How does an antibody hold a surface that is charged in one place and oily right beside it? That was the problem posed by our target, an anti-sigma factor antagonist from Chloroflexota. Its helices offered arginines alongside leucines and isoleucines, and the neighboring loops added serines and a tyrosine. Covering hydrocarbon generally pays, but a polar group stripped of its water needs a new partner.

Here was the target: MAESIVNIEVEDLKRVELVKVNGRIDSSNAAEFDNVLKEVVGRKHNVVLEMSGVDYISSAGLRAMIALLRECKKHKGNVRLANPSERVVEVLALAGLDSLFDVYDSEAAAVGSF

And here was the starting antibody Fv: VH: QVQLQESGPGLVKPSETLSLTCTVSGFSMDLDDVHWVRQAPGKGLEWLGVILDVEFPAYNTPFTSRLTISVDTSKNQFSLKLSSVTAADTAVYYCARDNGDDLGHWGQGTLVTVSS VL: EIVLTQSPDFQSVTPKEKVTITCRASQSGNLPFHWYQQKPDQSPKLLIKHTSTLASGIPSRFSGSGSGTDFTLTINSLEAEDAATYYCQQQRAIRLTFGQGTKLEIK

The predicted pose of the binder on its target:
Amino acid sequence: MAESIVNIEVEDLKRVELVKVNGRIDSSNAAEFDNVLKEVVGRKHNVVLEMSGVDYISSAGLRAMIALLRECKKHKGNVRLANPSERVVEVLALAGLDSLFDVYDSEAAAVGSF
Amino acid sequence: QVQLQESGPGLVKPSETLSLTCTVSGFSMDLDDVHWVRQAPGKGLEWLGVILDVEFPAYNTPFTSRLTISVDTSKNQFSLKLSSVTAADTAVYYCARDNGDDLGHWGQGTLVTVSS
Amino acid sequence: EIVLTQSPDFQSVTPKEKVTITCRASQSGNLPFHWYQQKPDQSPKLLIKHTSTLASGIPSRFSGSGSGTDFTLTINSLEAEDAATYYCQQQRAIRLTFGQGTKLEIK
């Protein structure tokens, strides 16, 4: 059985959950990504997604991000993106999602925004 | 196992709304997408759109003012509505499953004729 | 917006010949690129995925190649059953673009 090549690290900080994602978010691992985000939002409603290591994101990955944002907003929190690649930013724009997520050019700036 | 089946009326009058349903089985609607593609008689394939979520459809540019794509997960159904149709909208309409890599599974297609 | 232009639009071919169909993308971007075969009165069938990988059940006489903006589908020894229309397709995020098609007929 082939395993997906994605690495998801979670750091539970004082005010935010920091989720660092590396690799390719595709059909083989999107359920894992979604499950991690669901666990994260169960702890806190201010979430930073550090995406400098993400080189592709599928529609299922985008749906997981939408669901995360909805749950955070429901509890007066938010989701911030740190270091998304130009390709990921383009994918968000083409899907009509670019206005939903504030983008930061460093992990520190994104965390500090809360 | 993976199945997609288009259904709807085969004849629609000009200026009315074309309405189609794609019923699916054998794959996860949470992980995979269903695209709508049409083909006018003797012509090529034309992508119409896809829906990520109830609030986030994406449509091919010429159709943005007339096209609505929706999903009902409780019925395993995707729907397409195209308003203000003309003879130019006569085509075979397909739904196709995107597994995140390619469109490996297509419905058999349904012909819709726009005629007065 | 990506436009895919295939060449030729139509070709009359003889069995056993080598046939080459090209597809040119208006923009480069290392985007997923596929080929589909469509026989009369049938749905499109995935033929080659990701430029060069044969889809399941596709005979080895089919091959694909290319990079950047220029892609090629090759049928190394045409069989009568290969008479069909062939489409290239590129995906940019969730959006799809198809080439205009290349129709092959048997002489």
């Amino acid at each position: 059985m082939a395993e997906s090549i994605v690495n998801i690290e979670v750091e539970d900080l004082k005010r935010v959950e920091l989720v660092k994602v590396n690799g390719r978010i595709d059909s083989s691992n999107a359920a894992e990504f979604d499950n991690v985000l669901k666990e994260v939002v169960g702890r806190k409603h201010n979430v930073v997604l550090e995406m400098s290591g993400v080189d592709y994101i599928s529609s299922a990955g985008l749906r997981a991000m939408i669901a995360l944002l909805r749950e955070c907003k429901k509890h007066k929190g938010n989701v911030r993106l740190a270091n998304p690649s130009e390709r990921v930013v383009e994918v968000l724009a083409l899907a009509g999602l670019d206005s939903l997520f504030d983008v930061y050019d460093s992990e520190a700036a994104a965390v500090g925004s809360f | 196992q993976v199945q997609l089946q288009e259904s709807g009326p085969g004849l629609v009058k000009p200026s009315e709304t074309l309405s189609l349903t794609c019923t699916v089985s054998g794959f996860s609607m949470d992980l995979d997408d269903v695209h709508w593609v049409r083909q006018a008689p003797g012509k090529g394939l034309e992508w119409l759109g896809v829906i990520l979520d109830v609030e986030f459809p994406a449509y091919n540019t010429p159709f943005t003012s007339r096209l609505t794509i929706s999903v009902d997960t409780s019925k395993n159904q995707f729907s397409l509505k195209l308003s203000s149709v003309t003879a130019a909208d006569t085509a075979v309409y397909y739904c196709a499953r995107d597994n995140g890599d390619d469109l490996g599974h297509w419905g058999q297609g349904t012909l819709v004729t726009v005629s007065s | 917006e990506i436009v895919l232009t295939q060449s030729p639009d139509f070709q009359s071919v003889t069995p056993k010949e080598k046939v080459t169909i090209t597809c040119r993308a208006s923009q480069s971007g290392n985007l997923p690129f596929h080929w589909y075969q469509q026989k009369p009165d049938q749905s499109p069938k995935l033929l080659i995925k990701h430029t060069s990988t044969l889809a399941s059940g596709i005979p080895s006489r089919f091959s694909g190649s290319g990079s950047g903006t220029d892609f090629t589908l090759t049928i190394n020894s045409l069989e009568a059953e290969d008479a069909a229309t062939y489409y290239c397709q590129q995906q940019r995020a969730i959006r799809l673009t198809f080439g205009q098609g290349t129709k092959l007929e048997i002489k």

Every structure and binding outcome here was computed, and none was measured in an experiment. Residues were numbered sequentially along each chain, without an antibody numbering scheme. Each mutant was built from the best design so far, which I'll call the parent sequence, and compared with it.

## Heavy-chain D53Q

We began in CDR-H2, where heavy-chain Asp53 formed a salt bridge with the target's Arg70. D53Q put a longer, neutral amide there.

The likely effect of D53Q was weaker predicted binding, so the parent sequence stayed. The mutant could not be placed on the target reliably, leaving no new contacts to inspect. Either the lost charge or the added length might have spoiled the pairing.

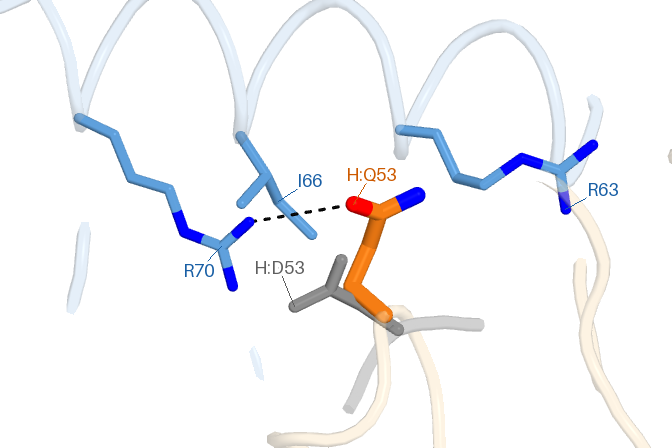
Heavy-chain D53Q, with the old side chain in gray, the new one in orange, and the target's Arg63, Ile66 and Arg70 in blue. In every panel, a dashed line is a polar contact in that particular model; the text counts only contacts that most of the models share.

## Heavy-chain D53E

D53E kept the charge that heavy-chain Asp53 presented to the target's Arg70, but moved it one methylene farther out.

What D53E produced was weaker computed binding, with no dependable pose, and it was dropped. Charge alone was apparently insufficient. Both replacements were longer than aspartate, which suggested that reach mattered here.

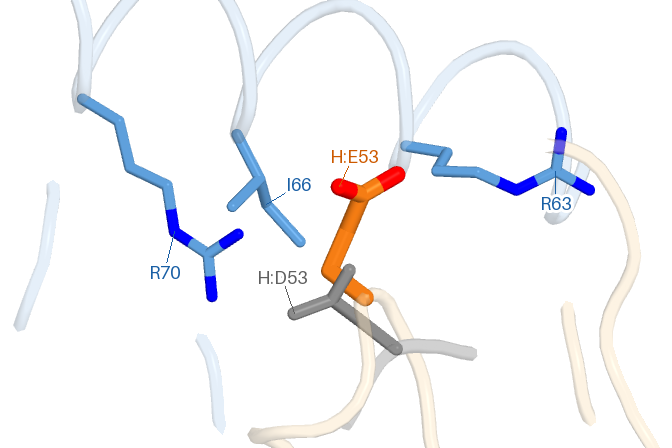
Heavy-chain D53E beside the target's Arg63, Ile66 and Arg70.

## Heavy-chain D33E

Over in CDR-H1, heavy-chain Asp33 hydrogen-bonded to the target's Ser59 and formed a salt bridge with its Arg63. D33E lengthened this acid in the same way.

The mutant came back with a loss of predicted affinity and was set aside. Its position on the target was uncertain, so I could only infer that the longer side chain put the carboxylate out of register with its partners.

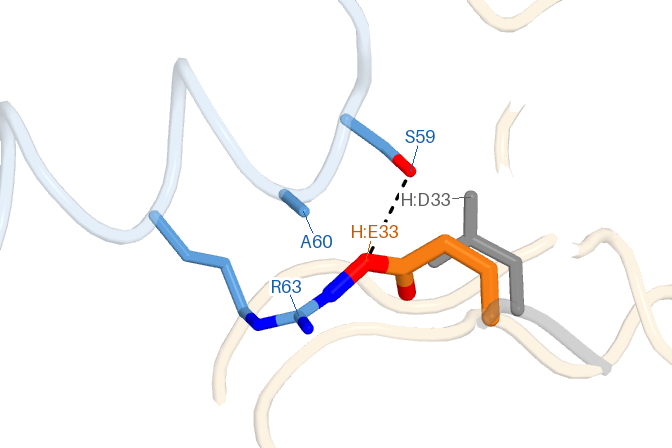
Heavy-chain D33E with the target's Ser59, Ala60 and Arg63.

## Heavy-chain L52S

Heavy-chain Leu52, in CDR-H2, rested against the target's Ser59 and Leu62. L52S exchanged its branched hydrocarbon for a small side chain bearing a hydroxyl.

With L52S in place, modelled binding was weaker than for the parent sequence, and leucine stayed. No convincing arrangement of the complex emerged. Serine was presumably too small and polar to cover that patch of helix.

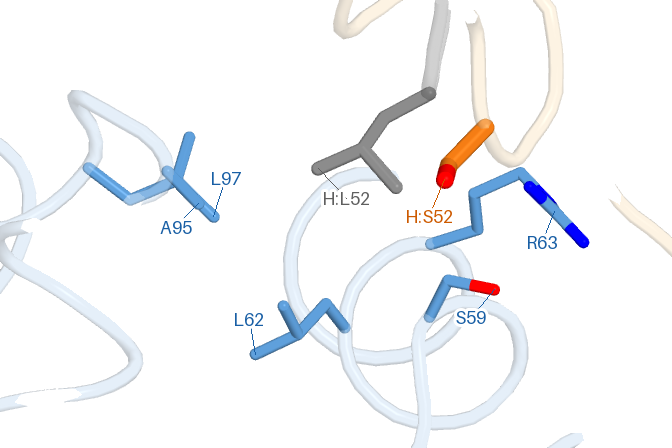
Heavy-chain L52S laid onto the earlier design's pose, with the target's Ser59, Leu62, Arg63, Ala95 and Leu97.

## Heavy-chain L31Q

In CDR-H1, heavy-chain Leu31 touched the target's Ala31. L31Q replaced it with polar glutamine.

The mutant's predicted grip was tighter than before, and it became the parent sequence. Heavy-chain Gln31 made a backbone hydrogen bond to the target's Arg63, and heavy-chain Asp33, Leu52 and Asp53 closed around that arginine, although Asp33 lost its bond to the target's Ser59. The benefit may have come from this reseating of the loops, since the new amide had no evident partner.

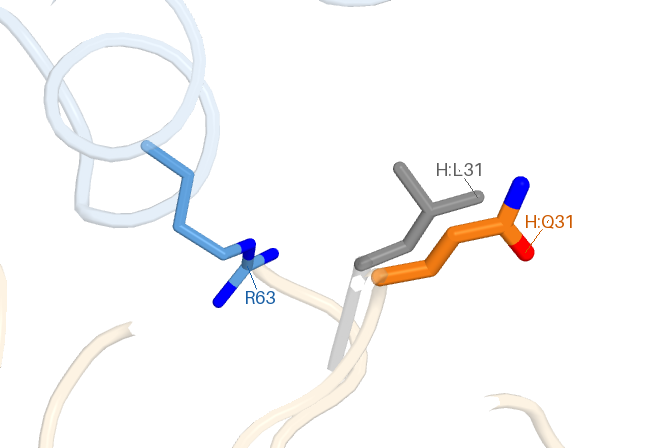
Heavy-chain L31Q near the target's Arg63, with the old binder laid onto the new pose.

## Heavy-chain D32Y

Next door, heavy-chain Asp32 only grazed the target's Arg63. D32Y traded the acid for an aromatic ring.

For this mutant, binding was predicted to improve, and the edit was carried forward. Tyrosine hardly touched the arginine either, so direct contact did not explain the result. Elsewhere, heavy-chain Asp98 gained a hydrogen bond to the target's Ser59, and the backbone of heavy-chain Gly100 bonded to both Ser58 and Ser59. Light-chain Arg92 and Arg95 came away from the target's Leu94. An indirect effect on how CDR-H3 sat seemed plausible.

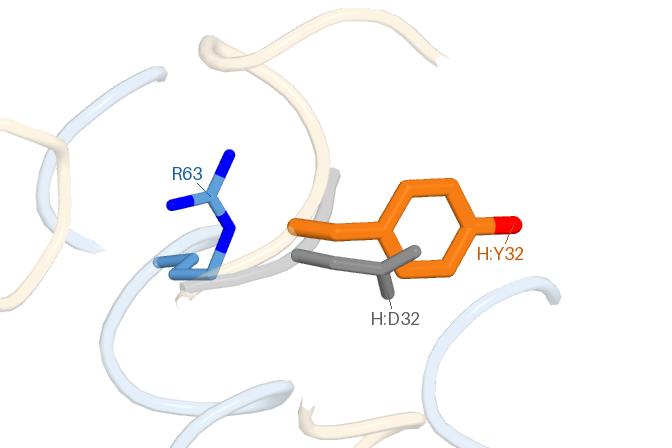
Heavy-chain D32Y and the target's Arg63.

## Light-chain I94N

That brought us to CDR-L3, where light-chain Ile94 lay against the target's Ser59 and Ala95. I94N introduced a small amide.

The expected effect was binding neither stronger nor weaker, so the parent sequence stood. Asparagine kept only the Ala95 contact. Light-chain Gln91 gained a hydrogen bond to the target's Ser59, while light-chain Leu31 lost a backbone bond to its Arg24, and light-chain Arg92 replaced Ala93 against the target's Leu94. These exchanges may simply have cancelled.

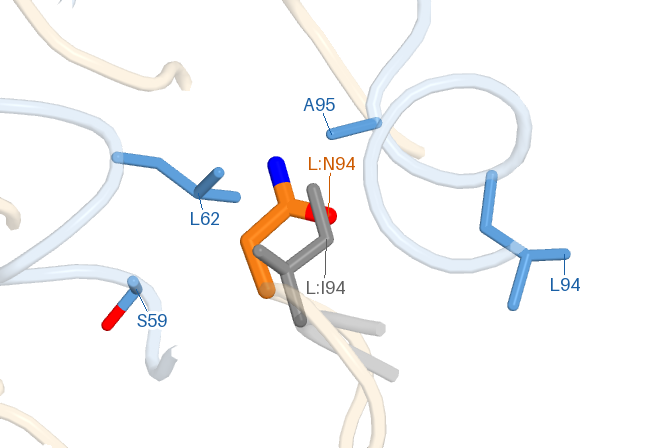
Light-chain I94N among the target's Ser59, Leu62, Leu94 and Ala95.

## Heavy-chain D101A

Heavy-chain Asp101, in CDR-H3, nestled against the target's Ser27, hydrogen-bonding to its side chain and backbone. It also sat near a like charge, the target's Asp26. D101A removed the carboxylate entirely.

What D101A produced was far weaker computed binding, and it was rejected. No trustworthy pose remained. Whatever the aspartate contributed, through its contacts or the shape of its loop, apparently outweighed any repulsion.

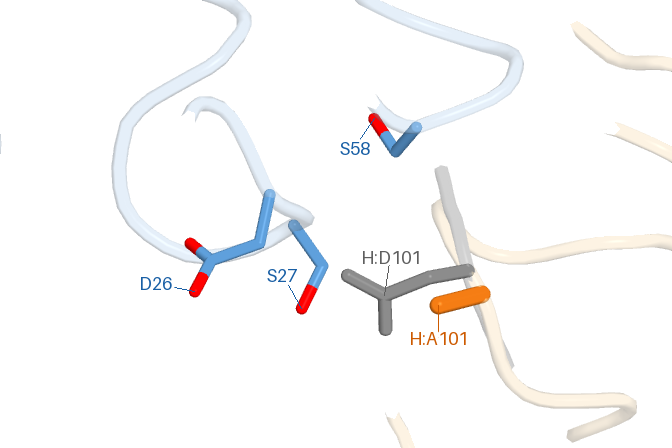
Heavy-chain D101A with the target's Asp26, Ser27 and Ser58.

## Heavy-chain D101N

D101N neutralized the same aspartate while keeping its approximate shape and the potential to hydrogen-bond with the target's Ser27.

This mutant showed a large loss of predicted affinity, could not be positioned with confidence, and was also discarded. An amide swaps an acceptor oxygen for a donor nitrogen, so the two results pointed to a need for the carboxylate's charge or its bonding pattern.

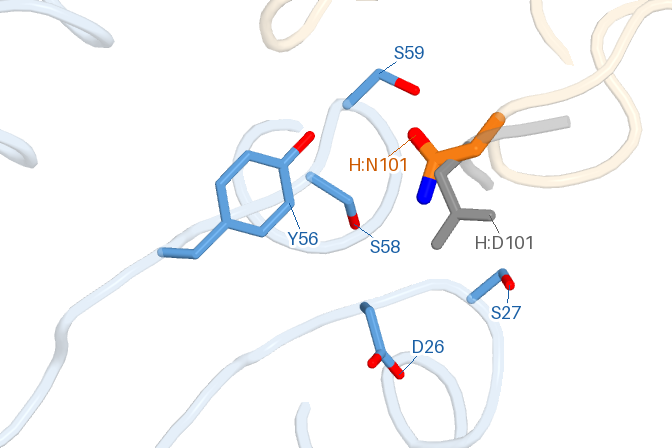
Heavy-chain D101N with the target's Asp26, Ser27, Tyr56, Ser58 and Ser59.

## Light-chain R92Y

Back in CDR-L3, light-chain Arg92 made a salt bridge with the target's Glu90. R92Y replaced the positive charge with a phenol.

With R92Y in place, predicted binding was stronger than for the parent sequence, and the edit was kept. Tyrosine lay against the target's Arg87, Glu90, Val91 and Leu94, and hydrogen-bonded to Glu90. Heavy-chain Gly100 lost backbone bonds to the target's Ser58 and Ala60, and light-chain Asn30 lost a bond to its Asp55. The ring probably repaid those losses by covering the helix while still giving the glutamate a partner.

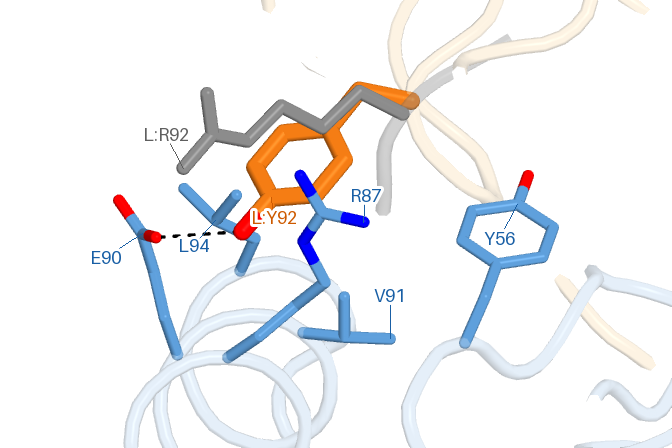
Light-chain R92Y with the target's Tyr56, Arg87, Glu90, Val91 and Leu94.

## Heavy-chain F56Y

Heavy-chain Phe56, in CDR-H2, occupied a hydrophobic patch formed by the target's Ile66, Leu97 and Leu100. F56Y added a hydroxyl to its ring.

The mutant's modelled grip was no tighter or looser than before, and phenylalanine stayed. Tyrosine covered the same patch, while light-chain Gln91 picked up a backbone hydrogen bond to the target's Tyr56. The ring common to both residues seemed to do the work.

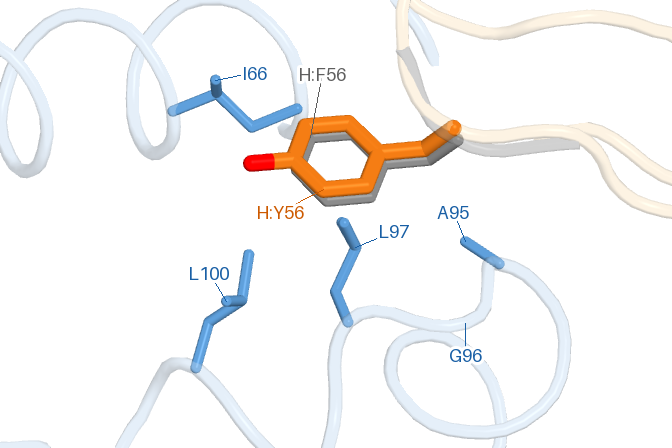
Heavy-chain F56Y beside the target's Ile66, Ala95, Gly96, Leu97 and Leu100.

## Heavy-chain Q31L

Q31L restored the original leucine in place of heavy-chain Gln31, whose backbone bonded to the target's Arg63.

For this mutant, binding was predicted to persist unchanged, and the parent sequence kept glutamine. Leucine now made the same backbone bond. Perhaps the intervening edits held the loop in place without glutamine's help: an edit's value can depend on the sequence around it.

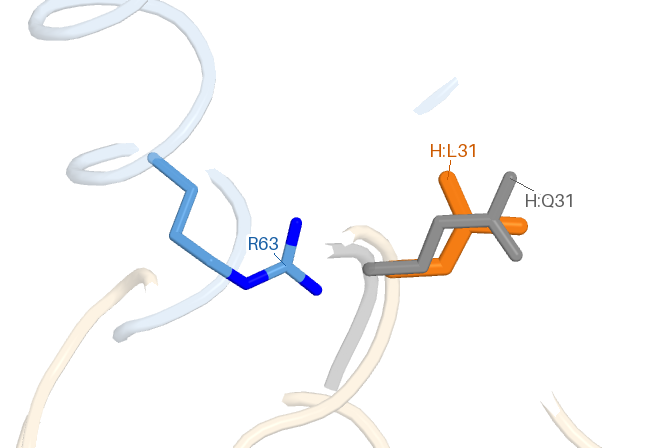
Heavy-chain Q31L near the target's Arg63.

## Heavy-chain P57H

Heavy-chain Pro57, in CDR-H2, just brushed the target's Ala95. P57H put in a larger, polar histidine.

The effect of P57H was weaker modelled binding, so proline remained. Histidine made the same glancing contact, which left the result unexplained. Proline restricts the backbone, and it may have helped to position neighboring heavy-chain Phe56.

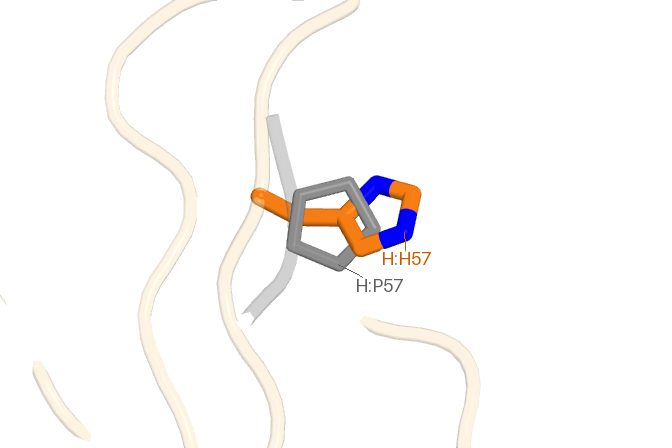
Heavy-chain P57H, with no target residue close enough to be drawn.

## Light-chain L31Q

In CDR-L1, light-chain Leu31 leaned on the target's Tyr56. L31Q offered that ring a glutamine instead.

What this edit produced was much weaker predicted binding, and it was dropped. Glutamine still touched the tyrosine. Heavy-chain Gly100 regained its bonds to the target's Ser58 and Ala60, and light-chain Asn30 gained one to its Arg24. However, heavy-chain Leu52 left the target's Leu62, and light-chain Gly29 lost a backbone bond to its Arg87. My reading was that an amide made a poorer cover for the ring and unsettled the wider fit.

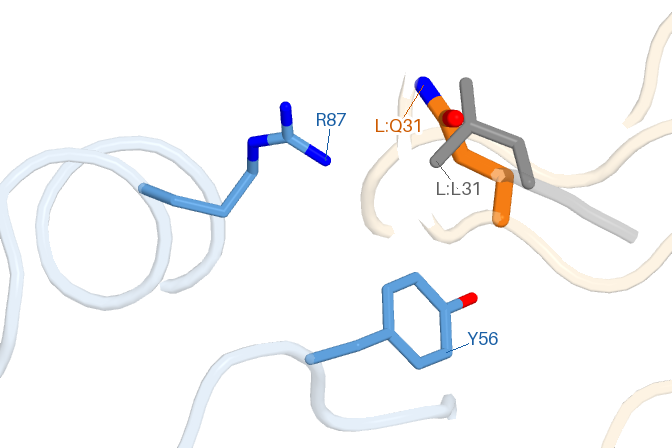
Light-chain L31Q with the target's Tyr56 and Arg87.

## Heavy-chain G100D

Heavy-chain Gly100, in CDR-H3, bonded through its backbone to the target's Ser59. G100D gave it an acidic side chain.

The mutant came out level in predicted affinity and was not adopted. The new aspartate rested on the target's Ser27. Heavy-chain Asp101 lost its hydrogen bonds to that serine but also escaped the target's Asp26. These changes may have balanced, and they suggested that those bonds alone did not explain Asp101's importance.

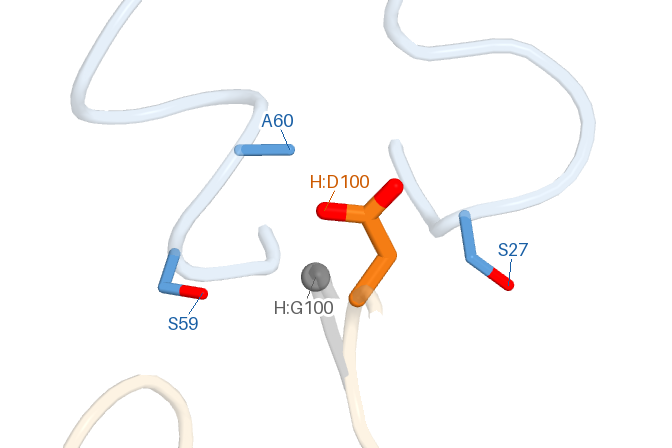
Heavy-chain G100D with the target's Ser27, Ser59 and Ala60.

## Light-chain R95K

Light-chain Arg95, in CDR-L3, was by now back against the target's Leu94. R95K kept the charge on a slimmer side chain.

With R95K in place, computed binding was about the same as for the parent sequence, which was retained. Lysine found no lasting contact, and light-chain Ile94 slipped off the target's Ser59. Neither lost contact appeared to contribute much.

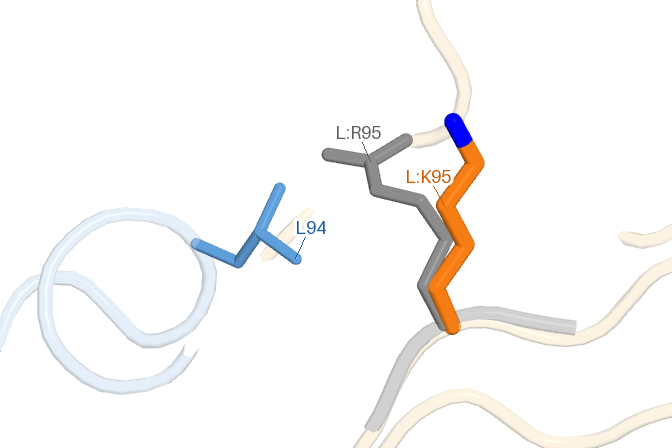
Light-chain R95K and the target's Leu94.

## Light-chain N30G

Light-chain Asn30, in CDR-L1, made a backbone hydrogen bond to the target's Arg24. N30G removed its side chain.

The mutant's expected grip was looser than before, so asparagine stayed. The backbone bond survived, and the contacts offered no explanation. Glycine may have made the loop more flexible and costlier to order.

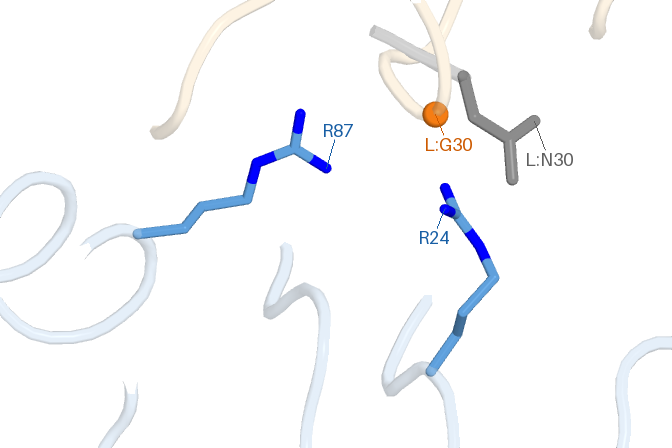
Light-chain N30G with the target's Arg24 and Arg87.

## The design and its lessons

The best design carried heavy-chain L31Q/D32Y and light-chain R92Y. Its predicted binding was far better than that of the starting antibody, although its interface was modelled with only moderate confidence.

Its sequence was: VH: QVQLQESGPGLVKPSETLSLTCTVSGFSMDQYDVHWVRQAPGKGLEWLGVILDVEFPAYNTPFTSRLTISVDTSKNQFSLKLSSVTAADTAVYYCARDNGDDLGHWGQGTLVTVSS VL: EIVLTQSPDFQSVTPKEKVTITCRASQSGNLPFHWYQQKPDQSPKLLIKHTSTLASGIPSRFSGSGSGTDFTLTINSLEAEDAATYYCQQQYAIRLTFGQGTKLEIK

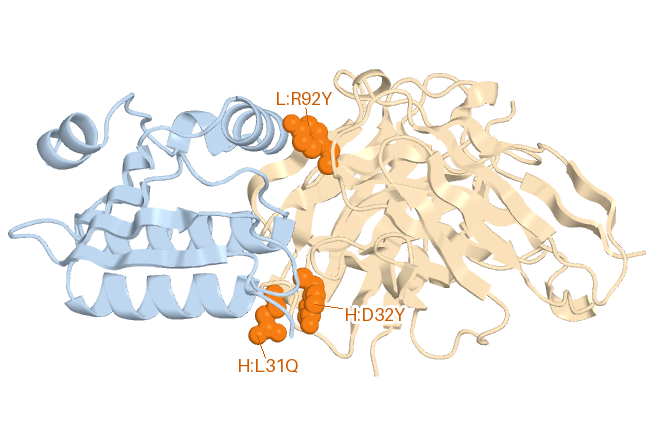
The whole final complex, with the target in pale blue, the binder in pale orange, and side chains that differ from the start as orange spheres.

So what did this target want? Opposite its Arg63 and Arg70, the predictions favored short acids at heavy-chain positions 33 and 53, and they strongly favored heavy-chain Asp101 near its Ser27. They also favored nonpolar cover: heavy-chain Leu52 against the target's Leu62, light-chain Leu31 against its Tyr56, and either phenylalanine or tyrosine at heavy-chain position 56 over its Ile66, Leu97 and Leu100. Along the target's helix from Arg87 to Leu94, light-chain Tyr92 was preferred to a salt-bridging arginine.

Heavy-chain Tyr32, heavy-chain Pro57 and light-chain Asn30 were favored too, possibly for shaping the loops, while heavy-chain positions 31 and 100 and light-chain positions 94 and 95 showed some latitude. The predictions argued against lengthening the key aspartates or removing their charge, making the leucines at heavy-chain position 52 or light-chain position 31 polar, and assuming that a side chain with little target contact was free to change.